Designing a minibinder against a Spirosoma response regulatory domain

The binder covers a largely hydrophobic surface of helices, strands and loops on its target, a response regulatory domain-containing protein from Spirosoma.

Target sequence: MKPIQGQLHLTTNFNNAKLLVIESNNSHWELIQQALKSSLHEVTCQHAATAEEALRLINQWTEQELGLPKLIILDLYLPHQSDGLSLLQKIKSKEPAISSIPVVIFSASGARSDIQSAYQSGASAYMIKPQDAQQWTRVFTHLRQYWWETVHLPNVNYRL

Starting binder, 85 residues: DLEFVIPALFRIIAIYASDRFSFALMLLVGSVIENYKPENGGDIDPKELAEEVYEELREVAENKSDDDDLEQILDAIEEIAEELQ

Co-folded model of the target and the binder:
Amino acid sequence: MKPIQGQLHLTTNFNNAKLLVIESNNSHWELIQQALKSSLHEVTCQHAATAEEALRLINQWTEQELGLPKLIILDLYLPHQSDGLSLLQKIKSKEPAISSIPVVIFSASGARSDIQSAYQSGASAYMIKPQDAQQWTRVFTHLRQYWWETVHLPNVNYRL
Amino acid sequence: DLEFVIPALFRIIAIYASDRFSFALMLLVGSVIENYKPENGGDIDPKELAEEVYEELREVAENKSDDDDLEQILDAIEEIAEELQ
Repeated sequence: MKPIQGQLHLTTNFNNAKLLVIESNNSHWELIQQALKSSLHEVTCQHAATAEEALRLINQWTEQELGLPKLIILDLYLPHQSDGLSLLQKIKSKEPAISSIPVVIFSASGARSDIQSAYQSGASAYMIKPQDAQQWTRVFTHLRQYWWETVHLPNVNYRL
Repeated sequence: DLEFVIPALFRIIAIYASDRFSFALMLLVGSVIENYKPENGGDIDPKELAEEVYEELREVAENKSDDDDLEQILDAIEEIAEELQ
């Protein structure tokens, strides 16, 4: 019974979900776009290559509320770390409709100070970019496989 | 055994987290799995993986005070990790 409930919630979240991807590196943007297309094709994606473009989009959507993204994926180096952190802080300082949008960092940096700074600035999660392109796709495939398959999980005693 | 632990981690998030947050947390867990390197370079130990996911989610929780969803998620993962030997 409960696995079916989890499946229904995830299906609702997928349909017409809009993501904002803030990524200045074109090659990395292409990898993210390809991974989303192959693994989460129900999700629509808006790209911003700069912090300024991202803020302009967010401001436009704020006036129309109905178009706000459900999640923001943000490269911390945009192109500098201070640019990504500054943008994160600006997003989190806005009104609740915007500040409540989860911001997931997706960065090549595994540096402890970068991770701590991002969380202290309000990041919802910090993801480290994997070493190869197939791993990028698998990050999103894990989400689809297990989230989508919650009704198919063994329901015996996963809590051991 | 990884074939039960990994799905349980995602299921815990699906049960307790809100719709938007659930999406972000599942992406995080997927990232942890793909970047995880076993301490001895051997097979992935299910308990070590669960503990790694716990530590990453604890860091999220330290910056989102009074979040009941995160507390429930952390408790559930801790229970699974404690039962793995």

The second of the binder's four helices makes most of the contacts, flanked by helices 1 and 3. All structures and changes in binding are predictions, not measurements. Each variant is built on and compared with the reference, the best design so far. Edited residues belong to the binder, and the partners they contact belong to the target.

Variant 1. Leu25→Ser: a far worse binder in the prediction. Leu25, on helix 2, only grazes the target's Ser124, and the variant has no reliable docked arrangement. So slight a contact cannot explain the loss, although the leucine may support the binder's own fold.

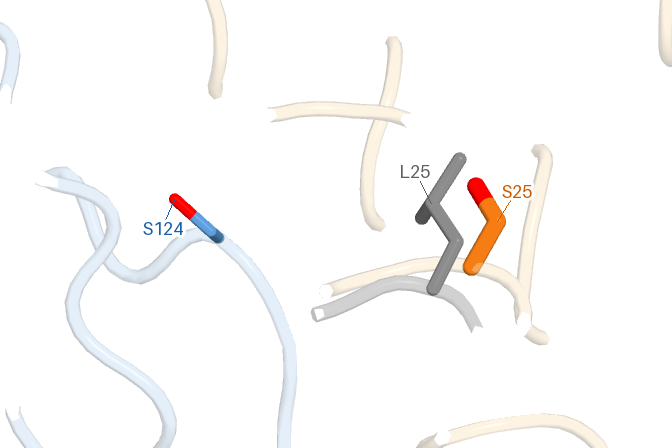
Leu25→Ser overlaid on the reference near Ser124, with the old side chain gray, the new one orange and target residues blue. In every panel, a dashed line is a polar contact in that particular model; the text counts only contacts that most of the models share.

Variant 2. With Ala8→Pro and Gly30→Asp, predicted affinity falls steeply, and the binder's placement becomes uncertain. In the reference, Ala8 rests against Tyr158, and Gly30 brushes Val139 and His142. Proline may disrupt helix 1, or aspartate may crowd a charge against the target.

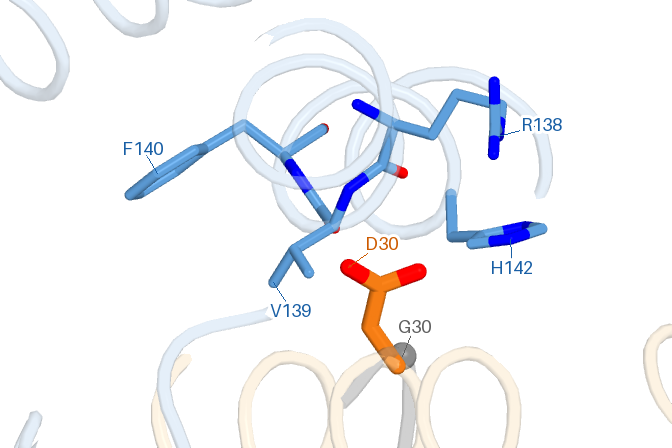
Gly30→Asp overlaid on the reference near Arg138, Val139, Phe140 and His142.

Variant 3. According to the prediction, Ile15→Thr makes the binder much worse at holding the target. Ile15, on helix 1, makes only glancing contact with Tyr158, yet the threonine variant cannot be placed with confidence. The contacts leave this result unexplained.

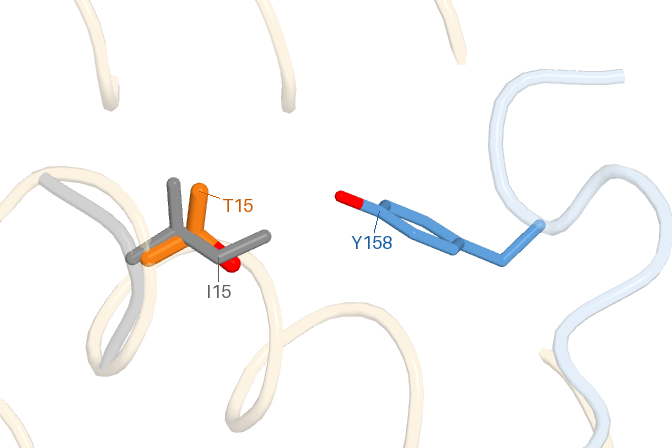
Ile15→Thr overlaid on the reference near Tyr158.

Variant 4. Computed for Pro7→Met and Glu79→Trp: far weaker binding, with no dependable model of the complex. Pro7, on helix 1, lies against Tyr146, while Glu79, on helix 4, forms a salt bridge with Arg159. Both replacements add bulk, and either could be responsible.

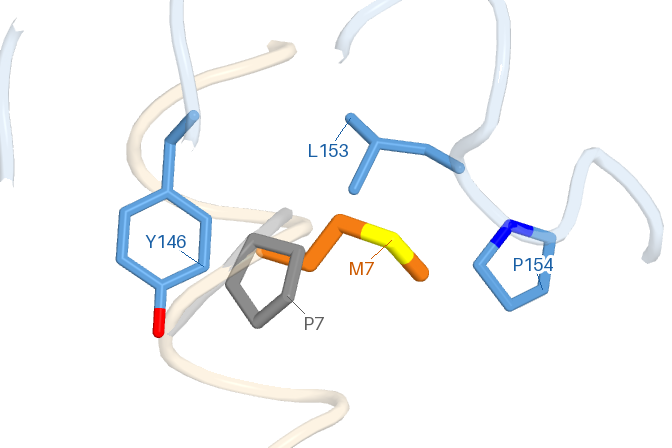
Pro7→Met overlaid on the reference near Tyr146, Leu153 and Pro154.

Variant 5. Glu56→Gln: a better predicted binder, and the new reference. Glu56, on helix 3, just reaches Tyr119, whereas glutamine has no lasting target contact. The binder's Asp19 also loses its packing against Asn13. Removing a negative charge from this acidic binder may help, but the contacts offer no explanation.

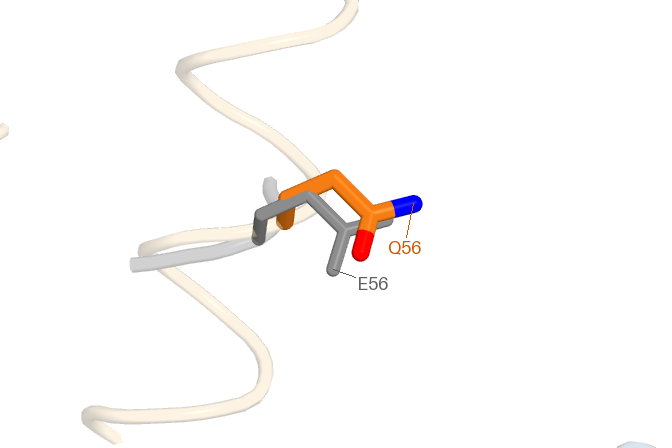
Glu56→Gln, with no target residue close enough to be drawn.

Variant 6. With Phe23→Leu, Glu34→Ser and Val60→Met, computed affinity drops sharply, and no convincing complex emerges. In the reference, Phe23 sits among Phe14, Lys70, Leu71, Leu143 and Trp147, and Val60 meets Tyr119. Glu34 forms a salt bridge with Arg138 and hydrogen bonds with Gln135 and His142. Short, neutral serine cannot replace that salt bridge, making it a plausible but unproven cause.

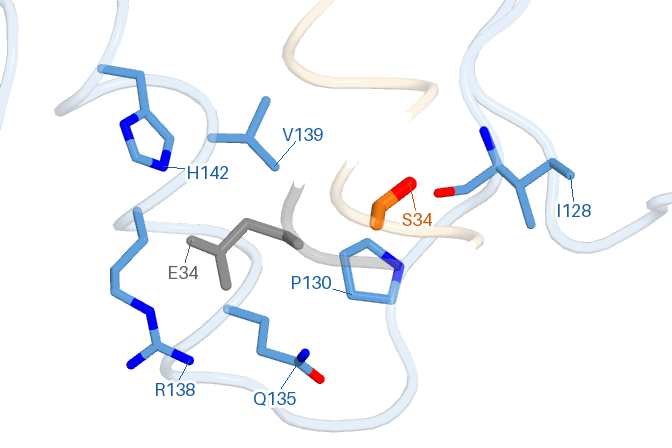
Glu34→Ser overlaid on the reference near Gln135, Arg138, Val139 and His142.

Variant 7. The prediction has Val5→Leu and Asp19→Phe making the binder far worse at holding the target, with its position in doubt. Val5, on helix 1, contacts Leu160, and the loop residue Asp19 hydrogen-bonds to Asn13. Phenylalanine's side chain cannot make that bond, though the larger leucine may also contribute.

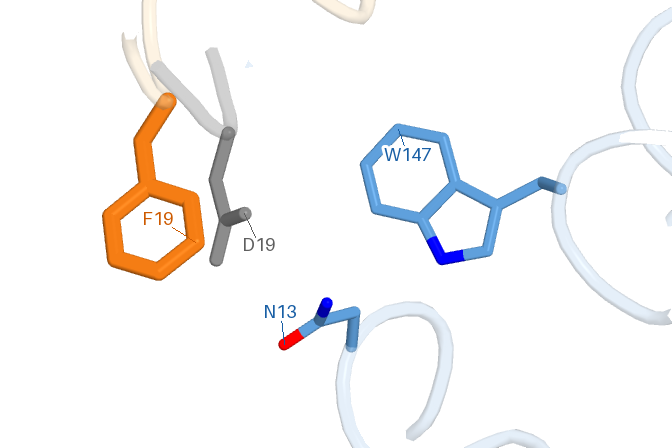
Asp19→Phe overlaid on the reference near Asn13 and Trp147.

Variant 8. Computed for Phe10→Met, Met26→Val and Ile33→Tyr: much weaker binding. Met10 keeps Tyr146 but loses His142, against which Tyr33 now packs. Val26 retains Leu143 and Trp147. Elsewhere, the binder's Glu34 loses its backbone hydrogen bond with Gln135, and its Glu79 and Glu83 lose salt bridges with Arg159. The reshaped side chains may shift the binder's seating.

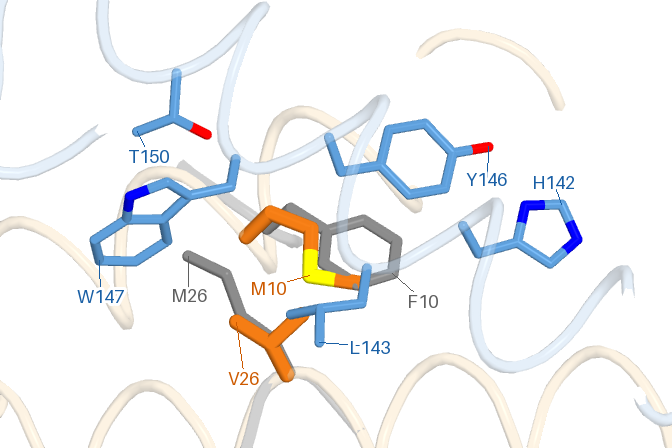
Phe10→Met and Met26→Val near His142, Leu143, Tyr146 and Trp147.

Variant 9. Ser31→Gln and Asn63→Ser: a much worse binder by computation. Gln31 preserves the contact with Met127 and the hydrogen bond to the Ile128 backbone, and Ser63 still meets Tyr119. However, although the binder's Arg11 gains Tyr158, its Phe10 loses His142 and its Glu34 loses Gln135 and Val139. The longer glutamine may push helix 2 outward, but its effect is not isolated.

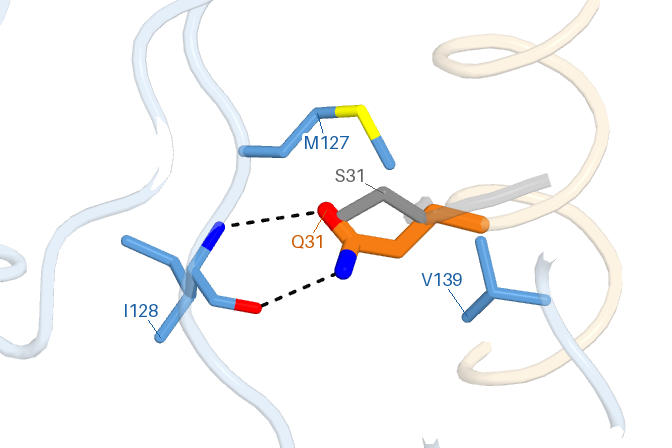
Ser31→Gln near Met127, Ile128 and Val139.

Variant 10. With Phe23→Leu, Glu34→Asp and Glu79→Gln, predicted affinity falls. Leu23 keeps Phe14, Leu71 and Leu143, while Gln79 gives up Arg159. Asp34 holds Arg138 and His142 but loses Gln135 and Val139, and the binder's Ser31 and Asn35 both lose hydrogen bonds to the Ile128 backbone. Aspartate, one carbon shorter than glutamate, may pull helix 2 out of alignment.

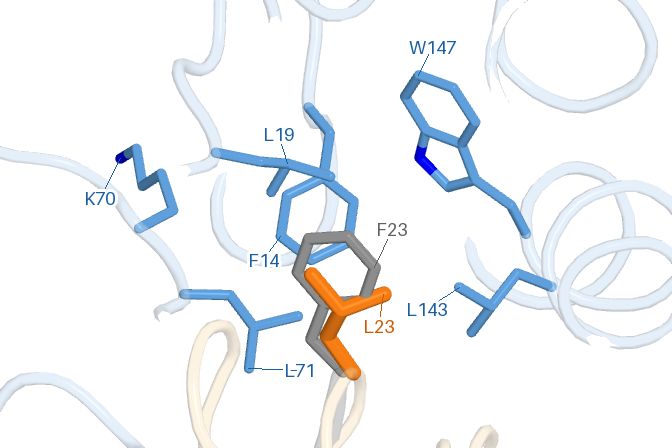
Phe23→Leu near Phe14, Lys70, Leu71, Leu143 and Trp147.

Variant 11. According to the prediction, Leu27→Met and Glu59→Gln leave the binder far worse at holding the target, without a trustworthy docked position. Leu27 fills a hydrophobic patch formed by Leu71, Met127, Phe140 and Leu143, while Glu59 lies against Tyr119. Flexible methionine may fit the patch less well than branched leucine, though either edit could be at fault.

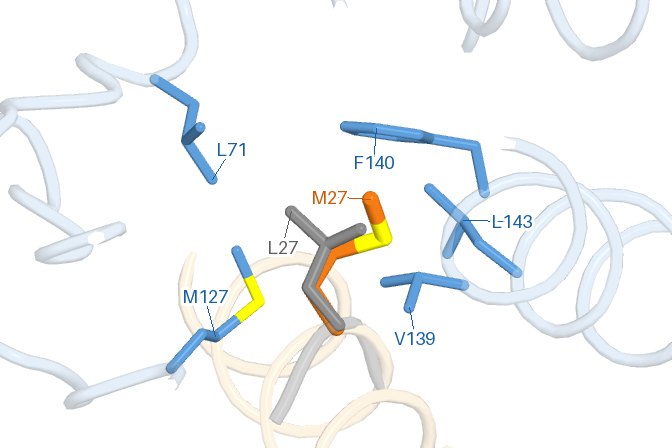
Leu27→Met overlaid on the reference near Leu71, Met127, Phe140 and Leu143.

Variant 12. Computed for Phe23→Leu and Lys64→Arg: tighter binding, so both edits enter the reference. Leu23 keeps Leu71, Leu143 and Trp147 while releasing Phe14 and Lys70. In a loop, Arg64 brushes Ser124, where lysine had no persistent contact. The credit cannot be divided, but this hydrophobic site evidently accepts leucine, which points to the other edits in variants 6 and 10.

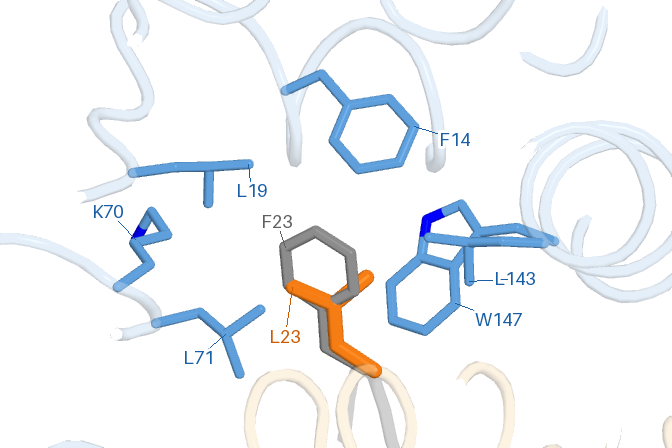
Phe23→Leu near Phe14, Lys70, Leu71, Leu143 and Trp147.

Variant 13. Ser31→Asn: a better binder in the model, and the edit is kept. Asparagine retains Met127 and the hydrogen bond to the Ile128 backbone, and adds packing against Ile128. It may fill this space better than serine without the excess length of glutamine. The gain comes even though the binder's Glu79 and Glu83 lose Arg159, suggesting that those salt bridges are dispensable.

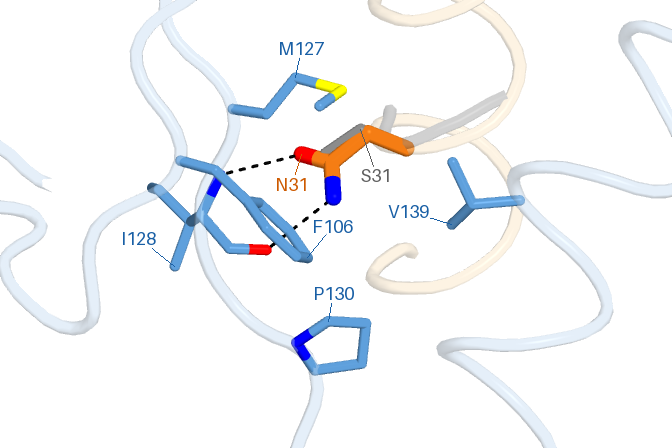
Ser31→Asn near Phe106, Met127, Ile128, Pro130 and Val139.

Variant 14. With Ile15→Ala, predicted affinity stays about where it was, and the reference stands. Alanine gives up the contact with Tyr158, while the binder's Asn31 picks up Val139. A large side chain thus seems unnecessary here. Threonine's result in variant 3 may instead reflect its polarity or weaker helix preference, though that reference was different.

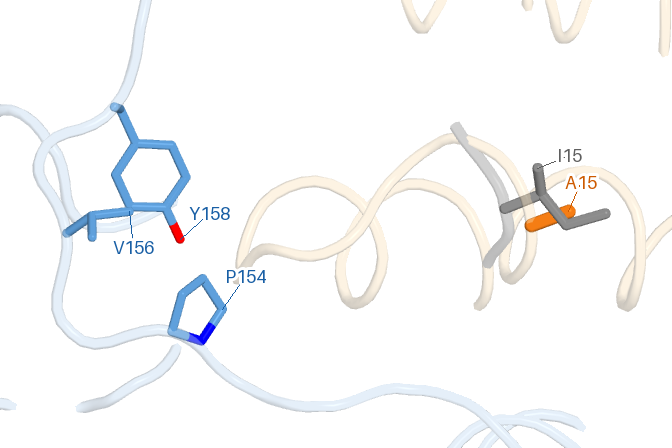
Ile15→Ala near Pro154, Val156 and Tyr158.

Variant 15. According to the prediction, Arg20→Val, Asn35→Val and Asn63→Tyr make the binder worse at holding the target. Both valines still pack, but position 20 loses its hydrogen bond to Ser100, and position 35 its bond to the Ile128 backbone. Tyr63 adds Gln120 to Tyr119. Among other shifts, the binder's Lys37 approaches the like-charged Arg138, and its Glu59 loses Arg112. Extra packing apparently fails to repay the polar losses.

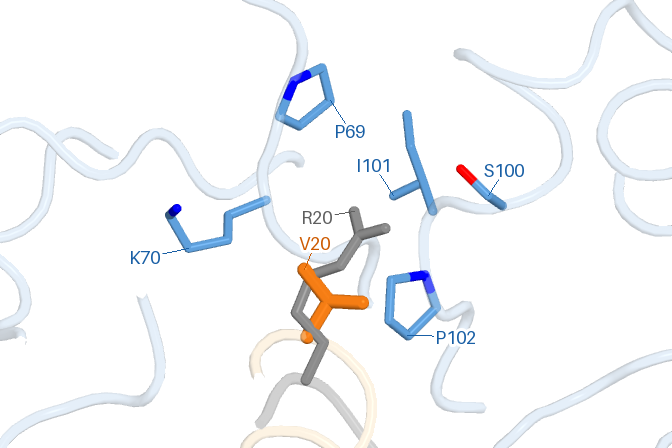
Arg20→Val near Lys70, Ser100 and Pro102.

Variant 16. Computed for Ile15→Ala, Ser22→Gly and Glu59→Ile: tighter binding, and all three are carried forward. Ala15 loses Tyr158, and Gly22 loses a faint contact with Trp147. Ile59 forfeits the salt bridge with Arg112 but keeps Tyr119, whose ring suits a nonpolar neighbor. The binder's Leu27 also regains Leu71. Since Ile15→Ala alone changes little, the gain probably involves one or both of the other edits.

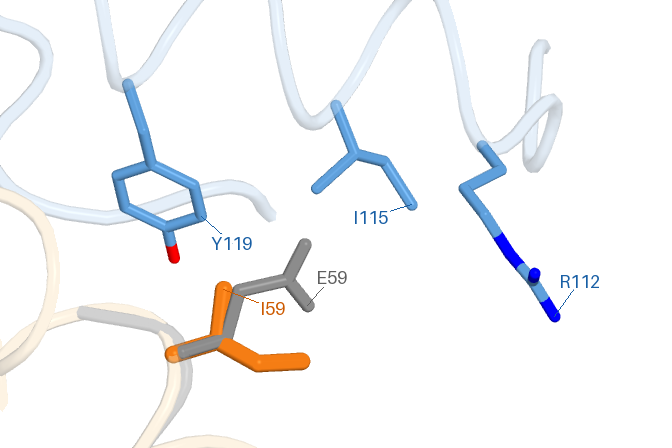
Glu59→Ile near Arg112, Ile115 and Tyr119.

Variant 17. Ile6→Met: a worse predicted binder, so the reference stands. Ile6, on helix 1, only skims Tyr146, and methionine skims both Tyr146 and His142. Such marginal contacts do not account for the decline.

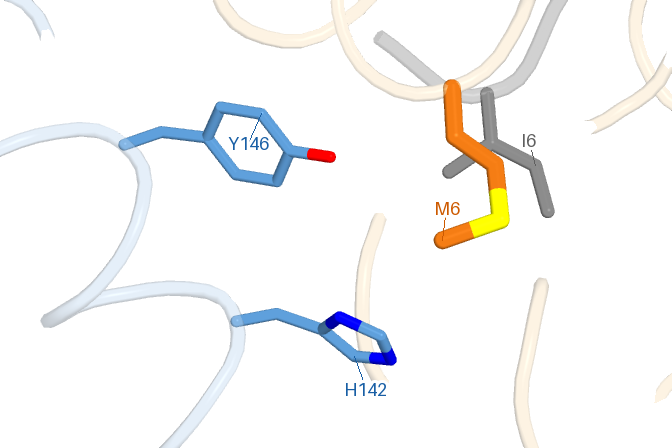
Ile6→Met near His142 and Tyr146.

The best design is variant 16, which carries Ile15→Ala, Ser22→Gly, Phe23→Leu, Ser31→Asn, Glu56→Gln, Glu59→Ile and Lys64→Arg. It is predicted to bind far better than the starting design, and its interface is modelled with confidence.

Final sequence: DLEFVIPALFRIIAAYASDRFGLALMLLVGNVIENYKPENGGDIDPKELAEEVYEQLRIVAENRSDDDDLEQILDAIEEIAEELQ

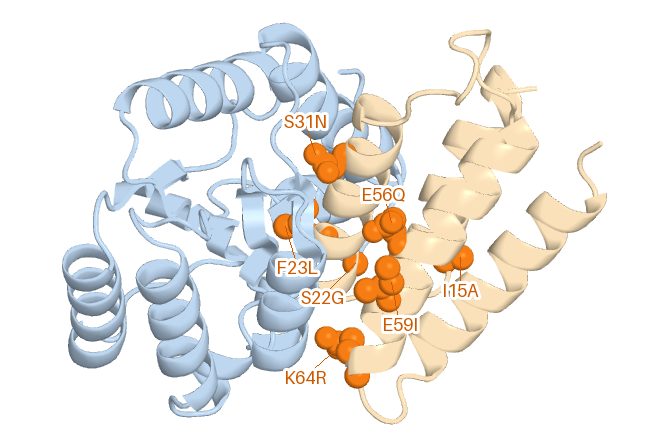
The final complex, with the target pale blue, the binder pale orange and side chains that differ from the start as orange spheres.

For this target, the predictions favor a hydrophobic center on helix 2, with the binder's Leu23, Met26 and Leu27 covering the target's Leu143 and neighboring residues. Polar side chains of suitable length surround it: Asn31 and Asn35 bond to the target's Ile128 backbone, Glu34 to its Arg138 and His142, and Arg20 to its Ser100. On the flanks, the binder's Pro7 and aromatic Phe10 meet the target's Tyr146, while its Ile59, Val60 and Asn63 meet Tyr119. Salt bridges to the target's Arg112 and Arg159 appear optional.

The predictions weigh against serine at binder position 25, threonine at 15 and methionine at 6, despite the slight contacts there. Less certainly, because those edits come in groups, they also discourage shortening Glu34, replacing Leu27, placing glutamine at 31 or aspartate at 30, and trading the binder's hydrogen bonds for nonpolar packing.